# Substitutions in a minibinder against a Herbaspirillum DUF2846 protein

The target was a DUF2846 domain-containing protein from Herbaspirillum.

Target sequence: MVTDTRRSVRVSLLVASAILMSACAAPARDSVPCTILQQSSTCVAVPLHEDIHEDEAKALAPAPEGWGYLYVTRPYSQQRSIKSRIFVDDALHAELGPKTFARIKLRPGTHTIKLTAEESEAVSIPVEMAKEAFLEYQIVEHLFSVEPTIKPVSRGRARESMRPLDLVVTNTD

Starting minibinder: QGLSKEELLALIDELYEADRQKYQELYRRQDEEDEKLKDDTELSPALREAYLRQKDERRAEYAEKAKRQYREQKALVRQ

All structures and effects on binding described here were computed, not measured.

## Y to W at position 51

Y51, in the binder's second helix, lay against target I150, K151 and P152. The W mutant ranked worse, leaving the starting design as the incumbent. W51 kept K151 and P152, reached I125 and hydrogen-bonded to the I150 backbone, so the contacts did not explain the setback.

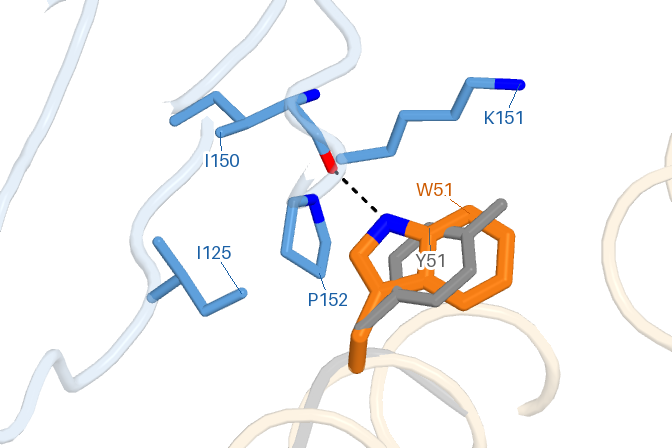
Y to W at position 51 near I125 and I150 to P152, with the old side chain gray, the new one orange and target residues blue. Throughout, dashed lines are the polar contacts of just the one model drawn; some don't hold up in repeat predictions, and the text doesn't count them.

## A to G at position 18, Q to E at 69, Q to G at 73

A18, in the first helix, had no lasting target contact, while Q69 and Q73, in the second, rested on target F144. The substitutions were predicted to be harmless but were not kept. G18 stayed unengaged, E69 still met F144 and G73 let go, suggesting that the Q73 contact was dispensable.

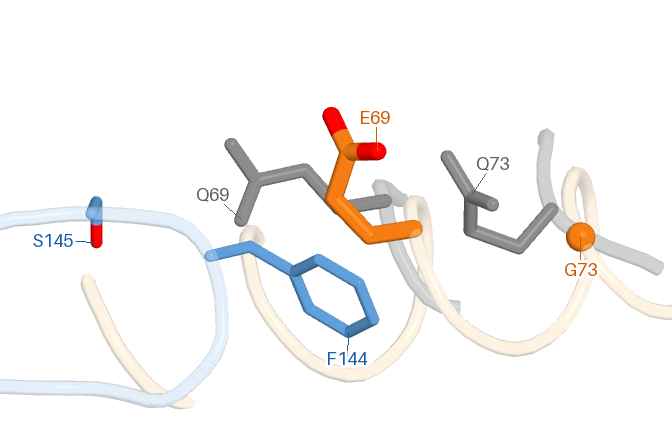
Q to E at position 69 and Q to G at 73, with target F144 and S145.

## A to E at position 66

A66, in the second helix, made no consistent contact with the target. Substituting E was predicted to stabilize the complex greatly, and this mutant became the incumbent.

E66 packed against target H142 and F144 and hydrogen-bonded to the backbone of L143, F144 and S145, as well as to the S145 side chain. A carboxylate can accept hydrogen bonds from neighboring backbone NH groups, so it probably anchored this loop as a methyl group could not. Binder Y70 also met F144.

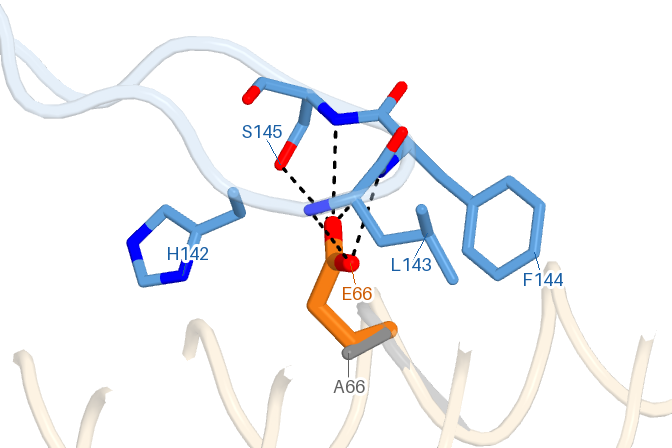
A to E at position 66 beside target H142 to S145, with the earlier binder overlaid on the mutant's pose.

## D to E at position 19, Y to F at 62, E to A at 66

First-helix D19 touched target L143 and bonded to its backbone. Second-helix Y62 hydrogen-bonded to target E121 and lay against E121, H142 and E147, while E66 held the loop. This mutant ranked far worse and was discarded.

E19 preserved the L143 contacts, but F62, lacking a hydroxyl, lost E121, and A66 released the loop. Undoing the previous gain probably accounted for much of the drop.

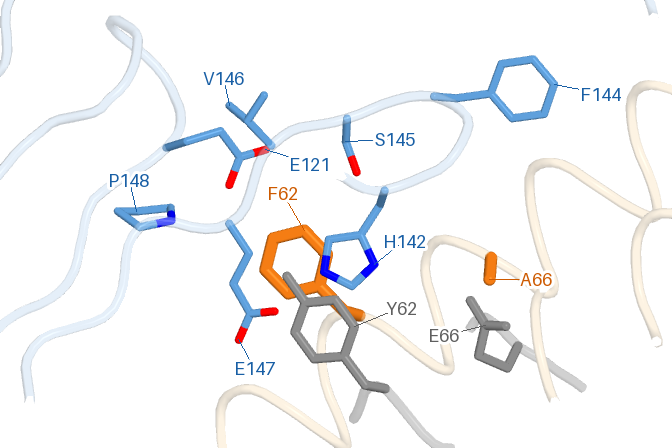
Y to F at position 62 and E to A at 66, with target E121, H142 and F144 to P148.

## Y to S at position 23

In the incumbent, first-helix Y23 covered target V140, E141 and H142 and bonded to the backbone of the latter two. The substitution was predicted to be helpful and was carried forward.

S23 only grazed H142, but binder D19 now packed against H142 and L26 against V140. Removing the bulky ring may have let its neighbors settle closer.

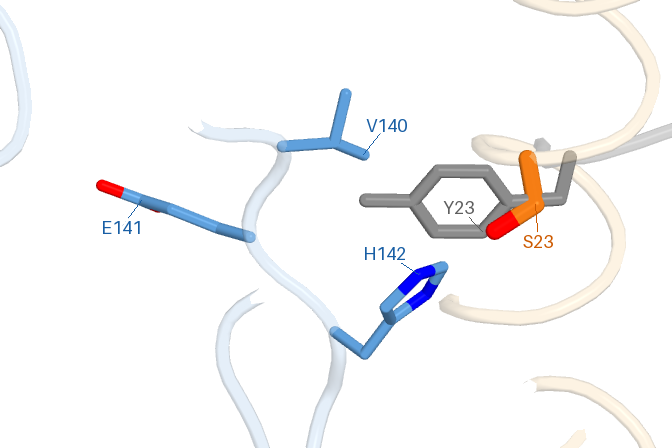
Y to S at position 23, with target V140, E141 and H142.

## R to K at position 29

R29 sat in the first helix without a stable target partner. The ranking hardly moved with K, and the incumbent stayed. K29 found no partner either and kept the positive charge, which likely explained the indifference.

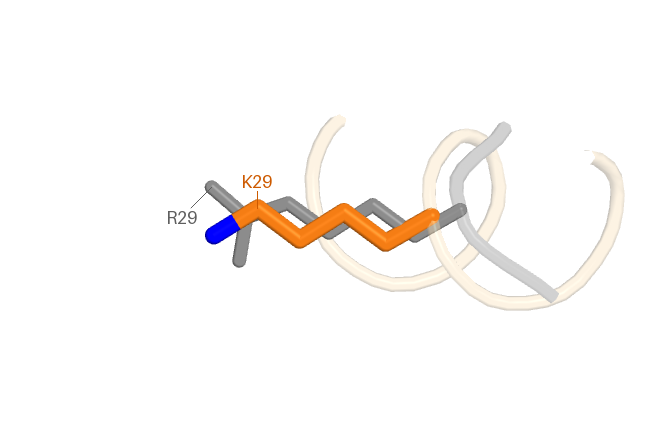
R to K at position 29, with no target residue near enough to draw.

## L to I at position 26, D to Y at 40, Q to F at 73

First-helix L26 touched target V140, D40 in the binder's connecting loop brushed S154, and Q73 lay on F144. Together the substitutions ranked better, making this mutant the incumbent.

I26 and F73 kept the same partners, while Y40 spread over target V153 and S154. Binder Y27 gained V140 and E147, although E33 lost its salt bridge to K151. Added nonpolar packing plausibly helped, but no substitution could be credited alone.

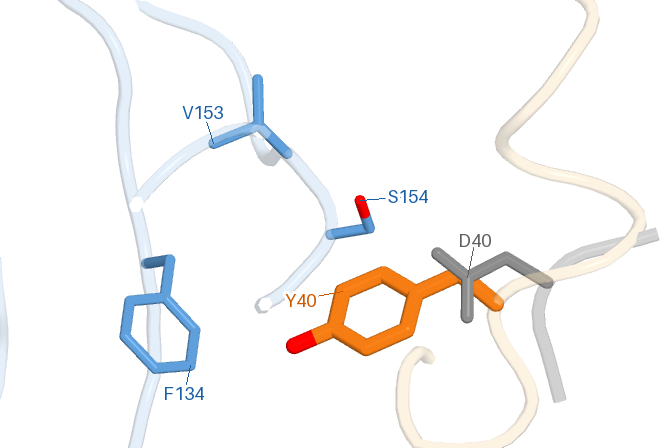
D to Y at position 40, with target F134, V153 and S154.

## E to I at position 33

First-helix E33 now formed a salt bridge with target R157. Replacing it with I was predicted to be harmless, and the incumbent was retained. I33 packed against target K151 and R157, perhaps making up for the lost charge pair through contact with their aliphatic stems.

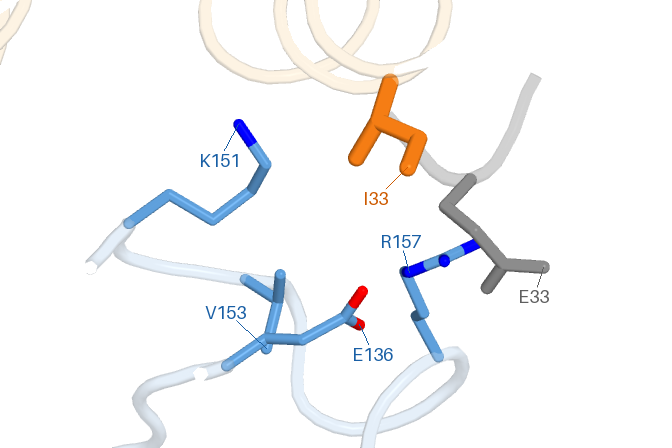
E to I at position 33, with target E136, K151, V153 and R157.

## E to Q at position 33, Y to F at 40, E to F at 66

E33 paired with target R157, Y40 covered V153 and S154, and E66 bonded to the loop from L143 to S145. The combination was predicted to destabilize the complex and was dropped.

The binder shifted: Q33 only skimmed target K151, F40 disengaged and F66 kept just H142. A phenyl ring cannot replace the carboxylate's hydrogen bonds, a likely but unisolated cause.

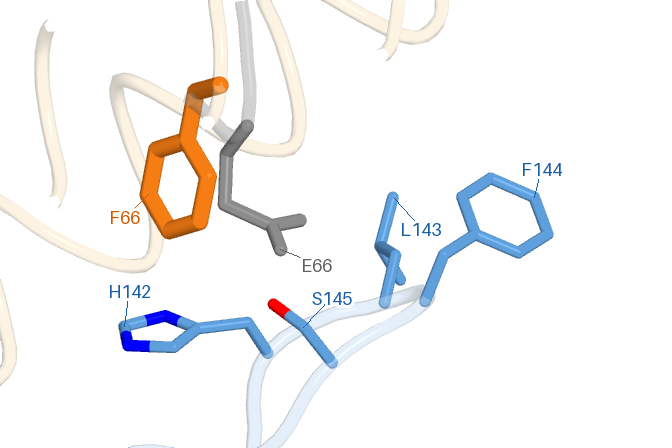
E to F at position 66, with target H142 to S145.

## Y to R at position 27

First-helix Y27 lay across target V140 and E147 and hydrogen-bonded to E147. With R, the design ranked worse, so Y stayed.

Despite the nearby acid, R27 found no steady partner. Binder I26 also lost V140, and Q30 lost its bonds to target Q138 and T149. The ring may have helped seat this stretch of helix.

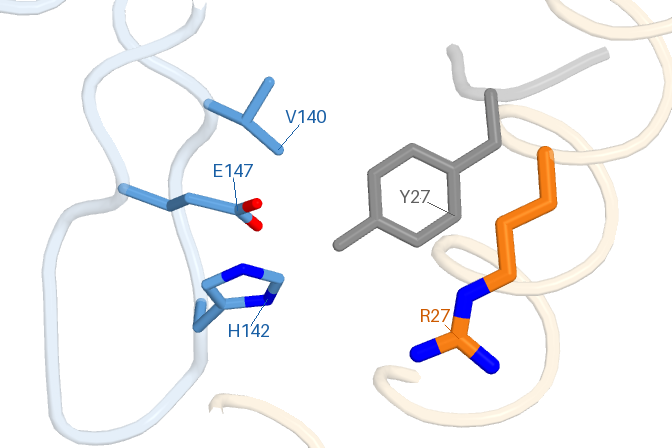
Y to R at position 27, with target V140, H142 and E147.

## Y to F at position 40, Y to L at 62, E to K at 66

Y40 rested on target V153 and S154, Y62 engaged E121 and E147, and E66 gripped the loop. These substitutions were predicted to be harmful and were rejected.

In a shifted pose, F40 made no lasting contact, L62 met only target H142, and K66 scarcely reached H142 and S145. Lysine cannot accept backbone hydrogen bonds, which probably contributed, though both lost tyrosines could also have mattered.

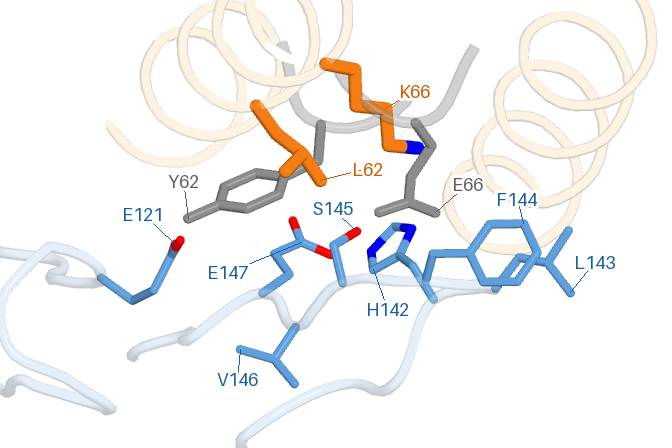
Y to L at position 62 and E to K at 66, with target E121 and H142 to E147.

## L to Y at position 15, E to Y at 33, Y to H at 62

First-helix L15 grazed target L143, E33 paired with R157, and Y62 bonded to E121. The mutant ranked below the incumbent and was set aside.

Y15 remained marginal, and Y33 gained packing on target V153 and hydrogen bonds to S154. H62 kept E147 but lost E121, perhaps because it was too short. That loss may have outweighed the gains.

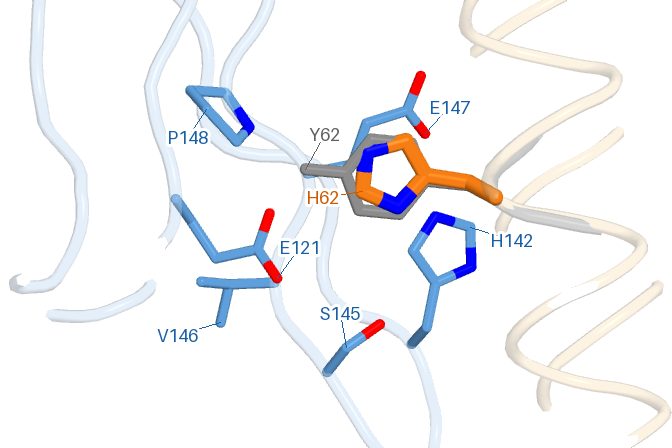
Y to H at position 62, with target E121, H142 and S145 to P148.

## L to I at position 43

L43, in the binder's loop, packed against target P152. Its isomer ranked about the same and was not adopted. I43 added target V153 while binder Y40 lost it, apparently an even trade.

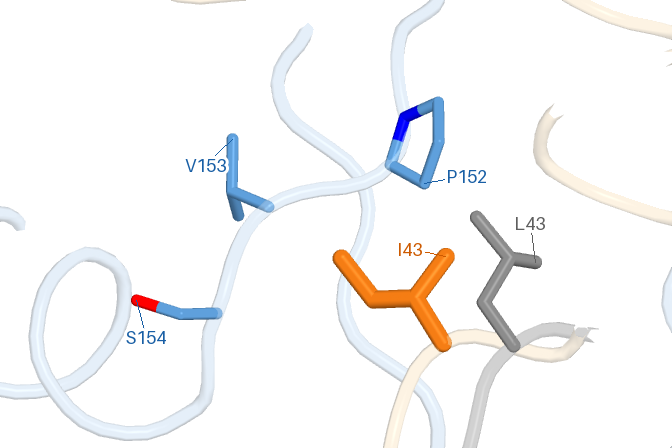
L to I at position 43, with target P152, V153 and S154.

## Q to H at position 54, R to L at 58, K to L at 65

Along the second helix, Q54 bonded to the backbone of target S124, R58 bonded to that of A122 and P148, and K65 formed a salt bridge with E121. This mutant ranked far worse and was abandoned.

No reliable pose emerged, so new contacts could not be assigned. Leucine side chains offer neither charge nor hydrogen bonds, and this polar row may have been needed to position the helix.

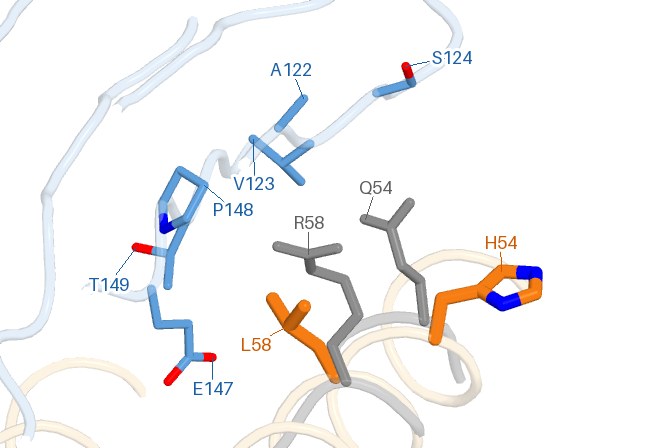
R to L at position 58 and Q to H at 54, overlaid on the incumbent's pose near target A122 to S124 and E147 to T149.

## D to E at position 19

D19 touched target H142 and L143 and bonded to the L143 backbone. On its own, the longer acid was predicted to be harmless, and the incumbent stood. E19 kept its L143 packing but lost the bond and approached the like-charged target E141. A new salt bridge between binder R58 and target E147 may have compensated.

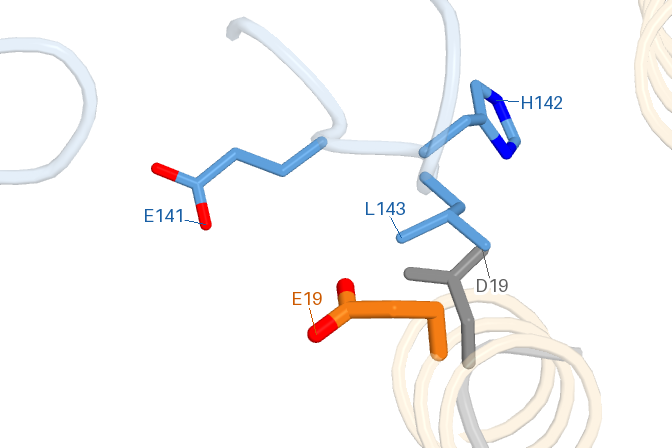
D to E at position 19, with target E141, H142 and L143.

## The final design

The best design carried S23, I26, Y40, E66 and F73. It ranked far better than the start, with a confidently predicted interface.

Final sequence: QGLSKEELLALIDELYEADRQKSQEIYRRQDEEDEKLKDYTELSPALREAYLRQKDERRAEYAEKEKRQYREFKALVRQ

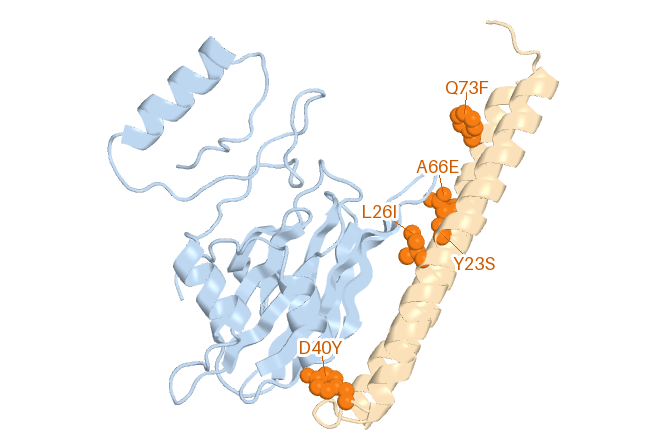
The final complex, with the target pale blue, the binder pale orange and side chains differing from the start as orange spheres.

## What the target wants

Above all, the predictions favored glutamate at binder position 66, hydrogen-bonding to the target's L143 to S145 loop. They preferred small serine to tyrosine at 23, and tyrosine over arginine at 27 and over tryptophan at 51.

Evidence from combined substitutions supported Y62 reaching target E121, the polar row of Q54, R58 and K65, and packing by I26, Y40 and F73 against target V140, V153 and F144, respectively. Positions 19, 29 and 43 tolerated conservative substitutions, and 33 accepted isoleucine.

The predictions argued against A, F or K at 66, losing the tyrosine hydroxyl at 40 or 62, and stripping the second helix of its polar row, though these changes were made only alongside others. Extra contacts alone did not guarantee a better ranking.